Side-chain recognition between a minibinder and an RNA methyltransferase

The target was an RNA methyltransferase from the Parcubacteria group.

Target sequence: MSGLGQRDVITVKGYAYFLFFSRVLLKTMIVIAHNIRSLHNVGSIFRSCDAFGVKKLYLTGFTGIPPRKEIAKVSLGSEHRVSWEALLEIKPLLQILKQQGFCLVALDNTQGSIPIHMVKKEKPLVLILGNEVEGIEKEVLVECNQQIEIPMPGGKQSLNVSVATGIALFALTQEGR

Starting binder sequence: MTKEEIVRAMIRIMHRVEKEGMKFSELSIDDIATALAFTDIMPENPEKNMKLQDRIIKEVDAE

A model of the two together, with the target as the first chain:
Amino acid sequence: MSGLGQRDVITVKGYAYFLFFSRVLLKTMIVIAHNIRSLHNVGSIFRSCDAFGVKKLYLTGFTGIPPRKEIAKVSLGSEHRVSWEALLEIKPLLQILKQQGFCLVALDNTQGSIPIHMVKKEKPLVLILGNEVEGIEKEVLVECNQQIEIPMPGGKQSLNVSVATGIALFALTQEGR
Amino acid sequence: MTKEEIVRAMIRIMHRVEKEGMKFSELSIDDIATALAFTDIMPENPEKNMKLQDRIIKEVDAE
Repeated sequence: MSGLGQRDVITVKGYAYFLFFSRVLLKTMIVIAHNIRSLHNVGSIFRSCDAFGVKKLYLTGFTGIPPRKEIAKVSLGSEHRVSWEALLEIKPLLQILKQQGFCLVALDNTQGSIPIHMVKKEKPLVLILGNEVEGIEKEVLVECNQQIEIPMPGGKQSLNVSVATGIALFALTQEGR
Repeated sequence: MTKEEIVRAMIRIMHRVEKEGMKFSELSIDDIATALAFTDIMPENPEKNMKLQDRIIKEVDAE
């Protein structure tokens, strides 16, 4: 343990750590499932989060939480692999994540939404999912940095939230694989 | 957070990864936020930032 060269190579090399963490950090995804009504949709969201390596799933508002047999039947163990947390209030969570440097992205097809492939990936993303019927309420949307939609050439206006989550996570985590 | 506080927090994260066997997948969201802040400040002045890092490494190692 003796030379400056070993410390420089192993622990901190300034720009080496900067470059390494820059690339890894941009792949980080957080998902917030806000006011999801269906326990089956919650289970399916867990599976998508597991499949795409989501760092944390927040279950907010009245979204049902594990353990529930309806969730487990669909999630098939993913609720034990995905890090998740239940929170009643979404706004304080959004404020903390935004302050921490995350980009809040709402999956919603309201006015102002952009196609998902146009998302700017300059920061790690938080993907916010909303109620199956009402979508994401305006008070939440105004806190988000971007609103995105999945382009649907077949003309369908809405997808089941769990299906949309899988498509969005694939597109947003794209590795070309 | 000040630049020095960000650098110190980042060095403590790397200490856990390198010396305590922490995996990257085990970083907390707060750790990730620290790393984001670190990547924002480091390009500005490479020589000054490296000297700051070296000093703080010594301070952390002394604890």

All structures and outcomes described here were predicted by a computational model, and none has been tested experimentally.

The first variant, L36K in the binder's second helix, was predicted to bind better than the starting sequence. Lysine lay against target L25, G101 and P124, just as leucine had. Its long stem could plausibly cover that surface while its charged tip reached water. The binder's first helix also gained contacts with target Y17, F20 and F21 while others lapsed elsewhere, so the source of the gain was uncertain. This variant became the working design, the best so far and the basis for further mutation and comparison.

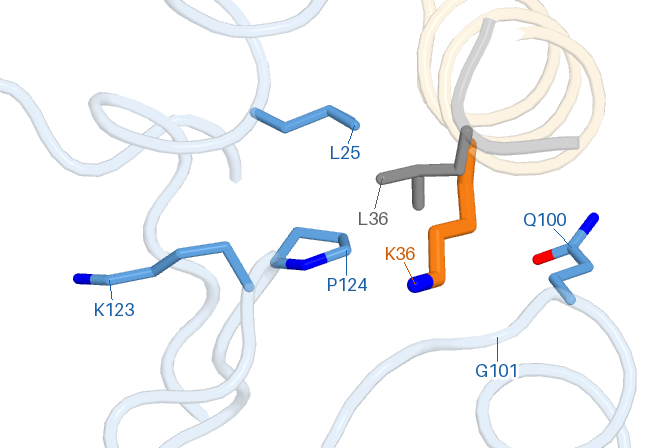
Binder mutation L36K, with the old side chain in gray, the new one in orange and target residues including L25, G101 and P124 in blue. These views use one predicted model apiece and draw its polar contacts as dashes; some don't hold up in repeat predictions, and the text doesn't count them.

Q53L, in the third helix, left predicted binding about the same. Glutamine and leucine both rested on target G14, suggesting that either could cover the stretch of helix exposed by a glycine. The working design kept glutamine.

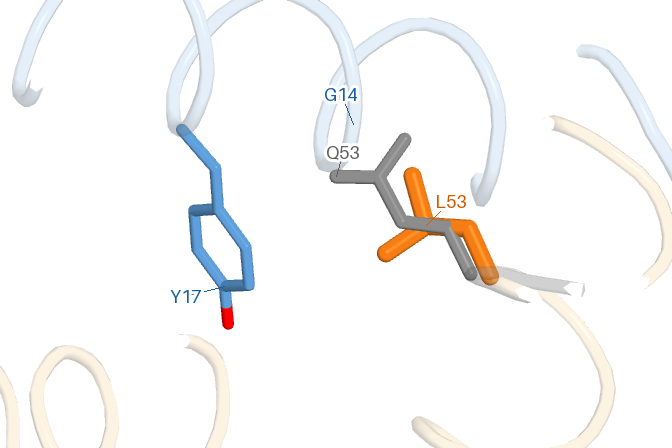
Binder mutation Q53L beside target G14 and Y17.

With A35W in the second helix, the binder was far less likely to bind, by the model. Alanine had sat against target F21 and L25, whereas the tryptophan variant could not be placed on the target with any certainty. The bulky indole probably had no room between the helices, and it was rejected.

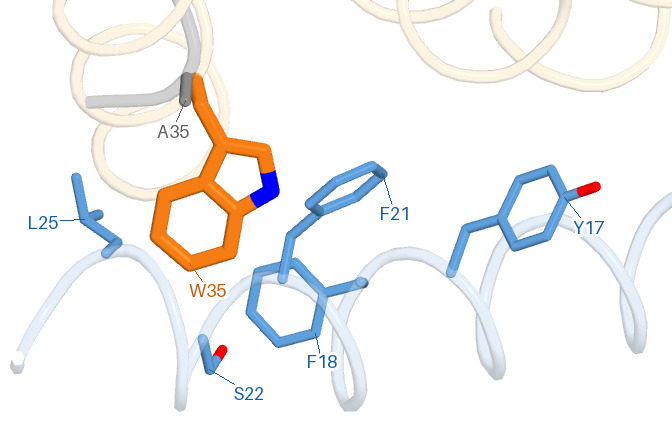
Binder mutation A35W with target Y17, F18, F21, S22 and L25.

The paired loop mutations F24E and S25E were predicted to improve binding. Binder F24 had touched target V24 and K27. Glutamate there kept the V24 contact and formed salt bridges with target R23 and K27, while position 25 retained its backbone hydrogen bond to target K55. Charge pairing with this basic patch was a plausible cause, although neither mutation was tested alone. Both entered the working design.

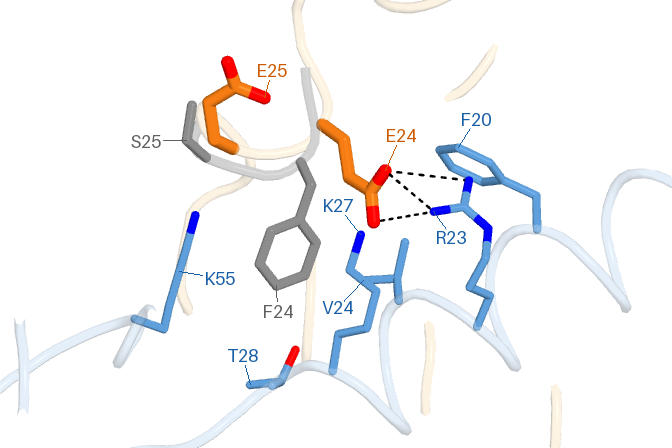
Binder mutations F24E and S25E near target R23, V24, K27 and K55.

In the same loop, L27W gave a variant predicted to bind worse, and it was set aside. Tryptophan preserved leucine's contact with target V24 and the backbone hydrogen bond to target K55, and it also reached target F20 and F21. Elsewhere, binder D54 parted from target I10. Accommodating the ring may have shifted the binder, at a cost greater than the added contact repaid.

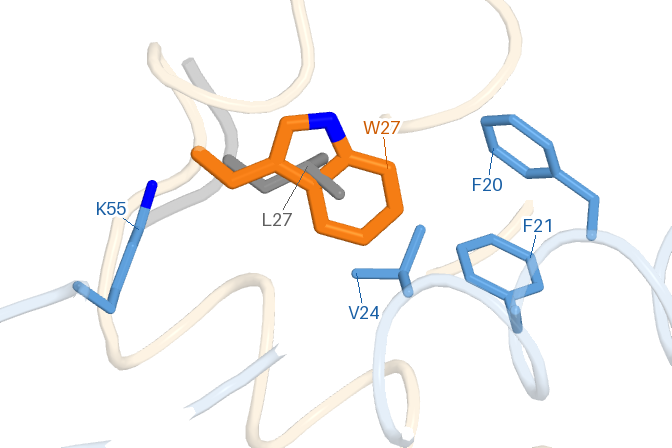
Binder mutation L27W with target F20, F21, V24 and K55.

I13Q and E18Q, made together in the first helix, lowered the modelled likelihood of binding. Binder Q13 still met target F21, but brought a polar amide to a ring previously covered by hydrocarbon. Binder Q18 kept the hydrogen bond to target Y17 but no longer lay against it. Either change could have been responsible, and neither was kept.

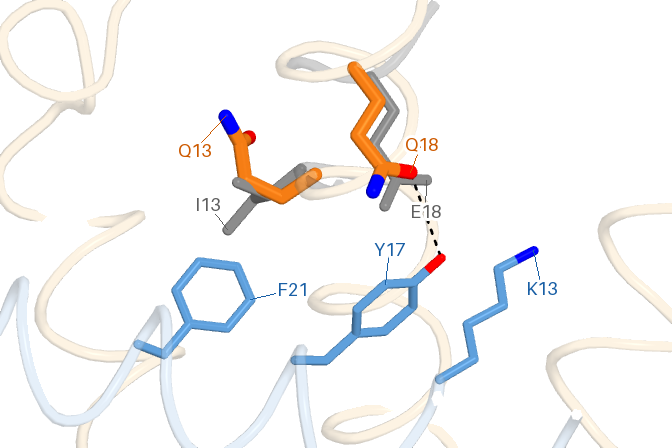
Binder mutations I13Q and E18Q with target K13, Y17 and F21.

The second-helix variant T39F was predicted to bind worse. Threonine had nestled among target F18, F21 and L25, and phenylalanine exchanged the F21 contact for one with S22. Binder K36 also lost target L25, and binder F38 lost target F18. The larger residue seemed to unsettle its neighbours, and threonine stayed.

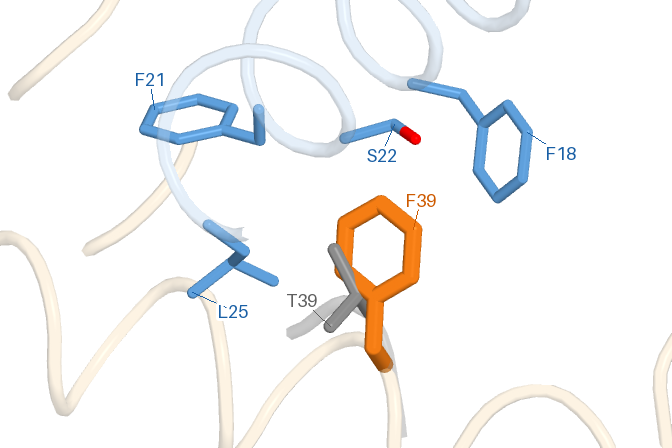
Binder mutation T39F among target F18, F21, S22 and L25.

M10A, in the first helix, made the binder far more likely to bind, by the model. Methionine had touched target Y17 and F21. Alanine touched only F21, and binder V17 now reached target F20. Removing bulk may have let the helix settle more comfortably against this aromatic face. The mutation joined the working design.

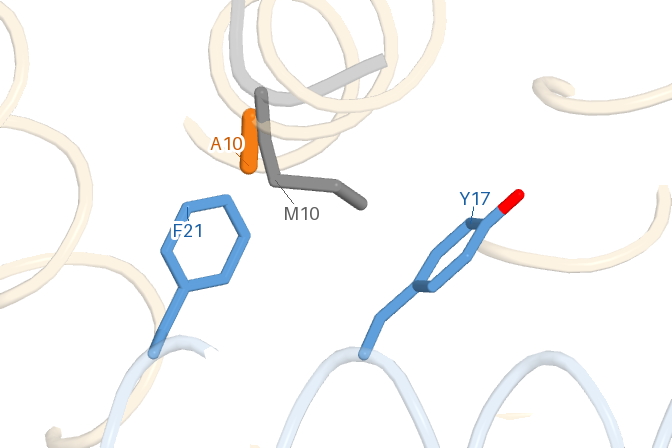
Binder mutation M10A beside target Y17 and F21.

Combining I13M in the first helix with Q53G in the third made predicted binding far worse. Methionine maintained the contact with target F21, but glycine lost the hydrogen bond that Q53 made to the backbone of target G14 in the working design. Binder V17 and I57 also came away from target F20 and Y17, respectively. Glycine tends to destabilize helices, but its effect could not be separated from that of methionine. Both mutations were dropped.

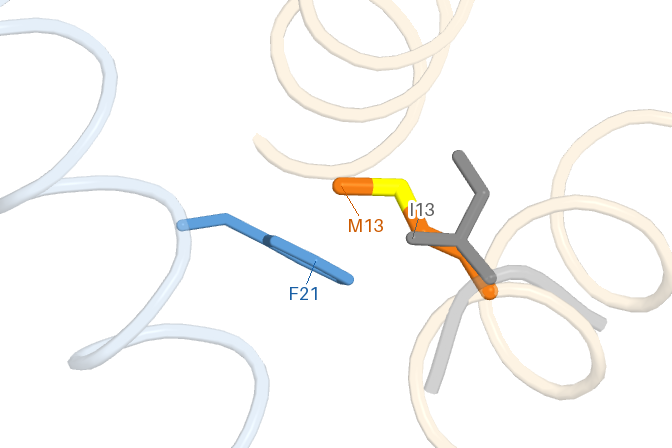
Binder mutation I13M beside target F21.

A35L was predicted to bind worse than the working design and was not retained. Where alanine had met target F21 and L25, leucine met F21 and V24, and binder I13, V17 and F38 lost contacts with the target's aromatic rings. As with tryptophan, crowding was the likely explanation.

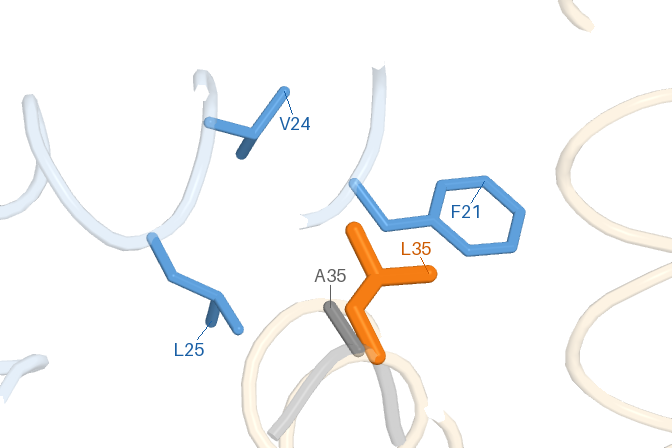
Binder mutation A35L with target F21, V24 and L25.

A variant carrying A10L and E18A in the first helix was far less likely to bind, by the model. Leucine reached target Y17 as well as F21, much as methionine had, while alanine at position 18 gave up both the hydrogen bond and the close contact with target Y17. This variant alone could not distinguish restored bulk from a lost polar interaction, and it was discarded.

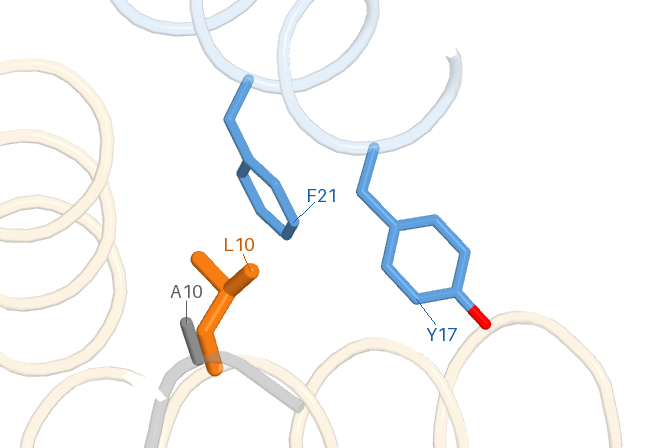
Binder mutation A10L with target Y17 and F21.

A33S, in the second helix, made no appreciable difference to predicted binding. Serine stayed against target Q100 and added a hydrogen bond to its backbone. That bond may only have repaid the cost of taking the hydroxyl out of water. Alanine remained in the working design.

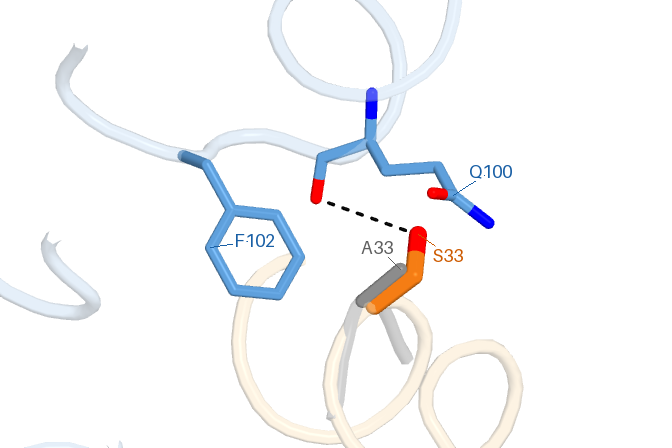
Binder mutation A33S near target Q100 and F102.

The model rated A35T as less likely to bind. Threonine touched target F21 and L25 as alanine did, but binder F38 lost contact with target Y17. Even this modest, partly polar branch appeared to suit the close hydrophobic fit poorly, consistent with the larger replacements. Alanine was kept.

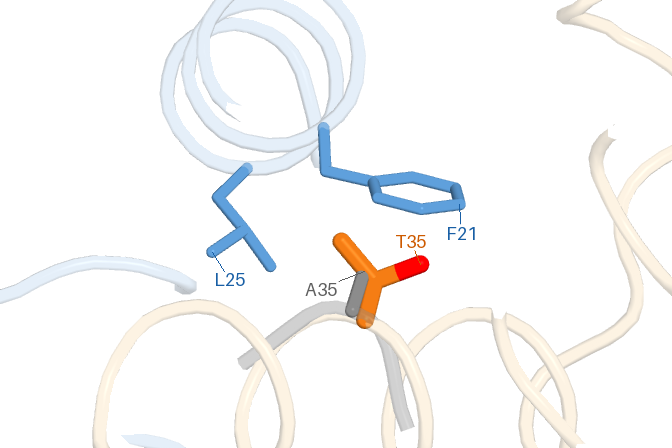
Binder mutation A35T beside target F21 and L25.

Predicted binding was essentially unchanged by M50I in the third helix. Methionine had lain across target G14 and Y15, whereas isoleucine only grazed target T11, which suggested that the methionine contacts contributed little. The mutation was not carried forward.

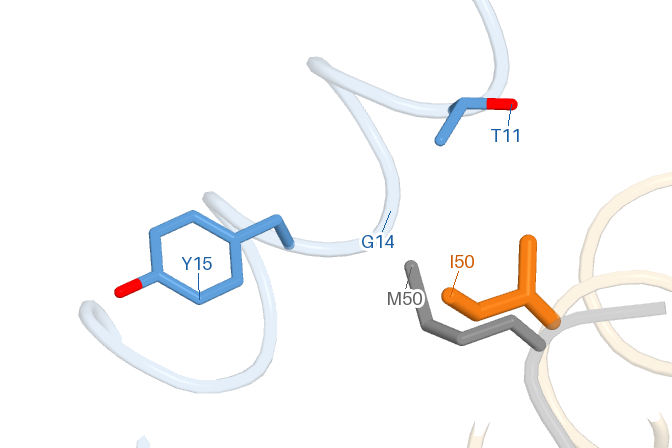
Binder mutation M50I with target T11, G14 and Y15.

A10L on its own was predicted to bind far worse and was rejected. Leucine again added target Y17 to the F21 contact, while binder V17, I32 and F38 lost target F20, T28 and Y17, respectively. Leucine was thus sufficient for a large loss without E18A, whose own effect remained unknown. Like methionine, it probably propped the helices apart.

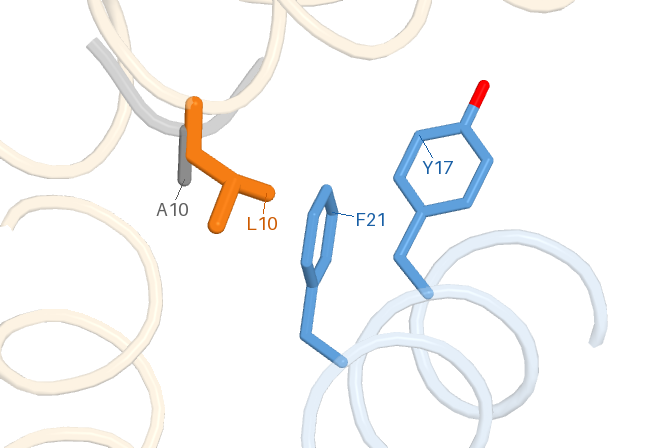
Binder mutation A10L beside target Y17 and F21.

D30P was neutral for predicted binding and was not adopted. Aspartate's hydrogen bond to target Q100 gave way to a glancing contact, so that bond appeared dispensable. The position lay near the start of the binder's second helix, where proline is usually easier to accommodate than in the middle.

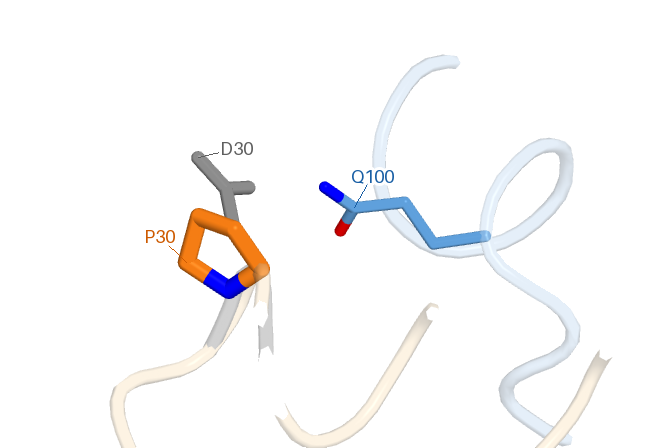
Binder mutation D30P beside target Q100.

Together, M14F in the first helix and D54V in the third left the binder far less likely to bind, by the model. Methionine had spanned target Y17, F20 and F21, but phenylalanine missed F21, and binder E18 lost its hold on target Y17. Valine touched target I10 as aspartate had, and a new salt bridge between binder D61 and target K13 did not rescue the variant. A rigid ring may have fitted the aromatic cluster less well than flexible methionine, but neither mutation was isolated, and neither was kept.

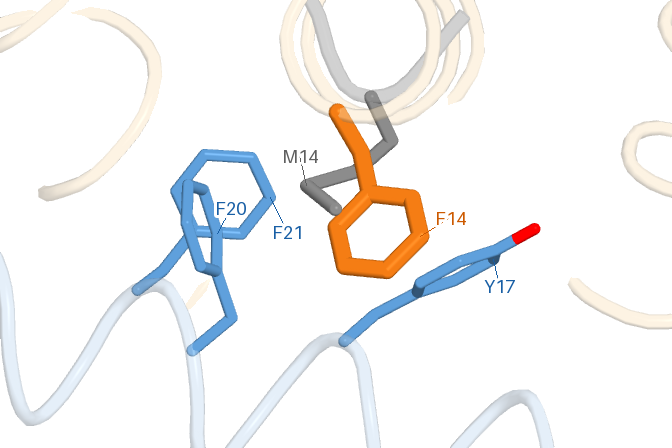
Binder mutation M14F with target Y17, F20 and F21.

The best design overall carried M10A, F24E, S25E and L36K, and was predicted to bind far better than the starting sequence.

Final binder sequence: MTKEEIVRAAIRIMHRVEKEGMKEEELSIDDIATAKAFTDIMPENPEKNMKLQDRIIKEVDAE

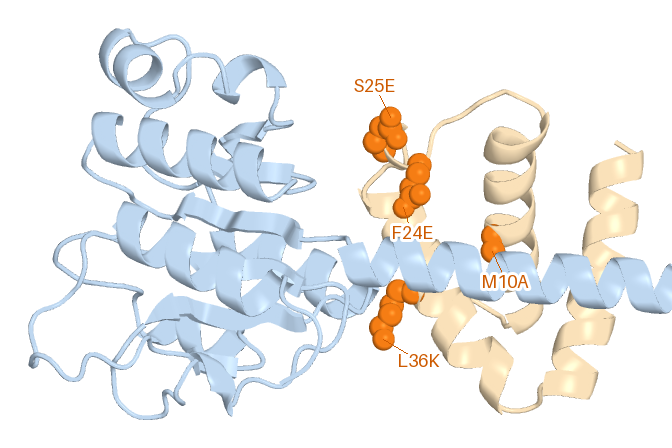
The whole final complex, with the target in pale blue, the binder in pale orange and side chains that differ from the start as orange spheres.

The predictions favored a binder that fitted closely against the target's hydrophobic helix face of Y17, F18, F20, F21, V24 and L25. Binder A10, I13, M14, V17, A35, F38 and T39 carried this core, with E18 hydrogen bonded to target Y17. The clearest preference was for alanine at binder positions 10 and 35, both facing target F21. Threonine was preferred to phenylalanine at 39, while the case for I13, M14 and E18 rested only on paired mutations.

Around that core, the predictions favored an acidic binder loop near target R23 and K27, with leucine at binder position 27 and backbone hydrogen bonds to target K55. They also favored lysine over leucine at binder position 36. Binder positions 30, 33, 50 and 53 tolerated the single mutations tried. The main thing to avoid was extra bulk at binder positions 10, 27, 35 and 39, where larger side chains were predicted to bind worse even when they reached more of the target.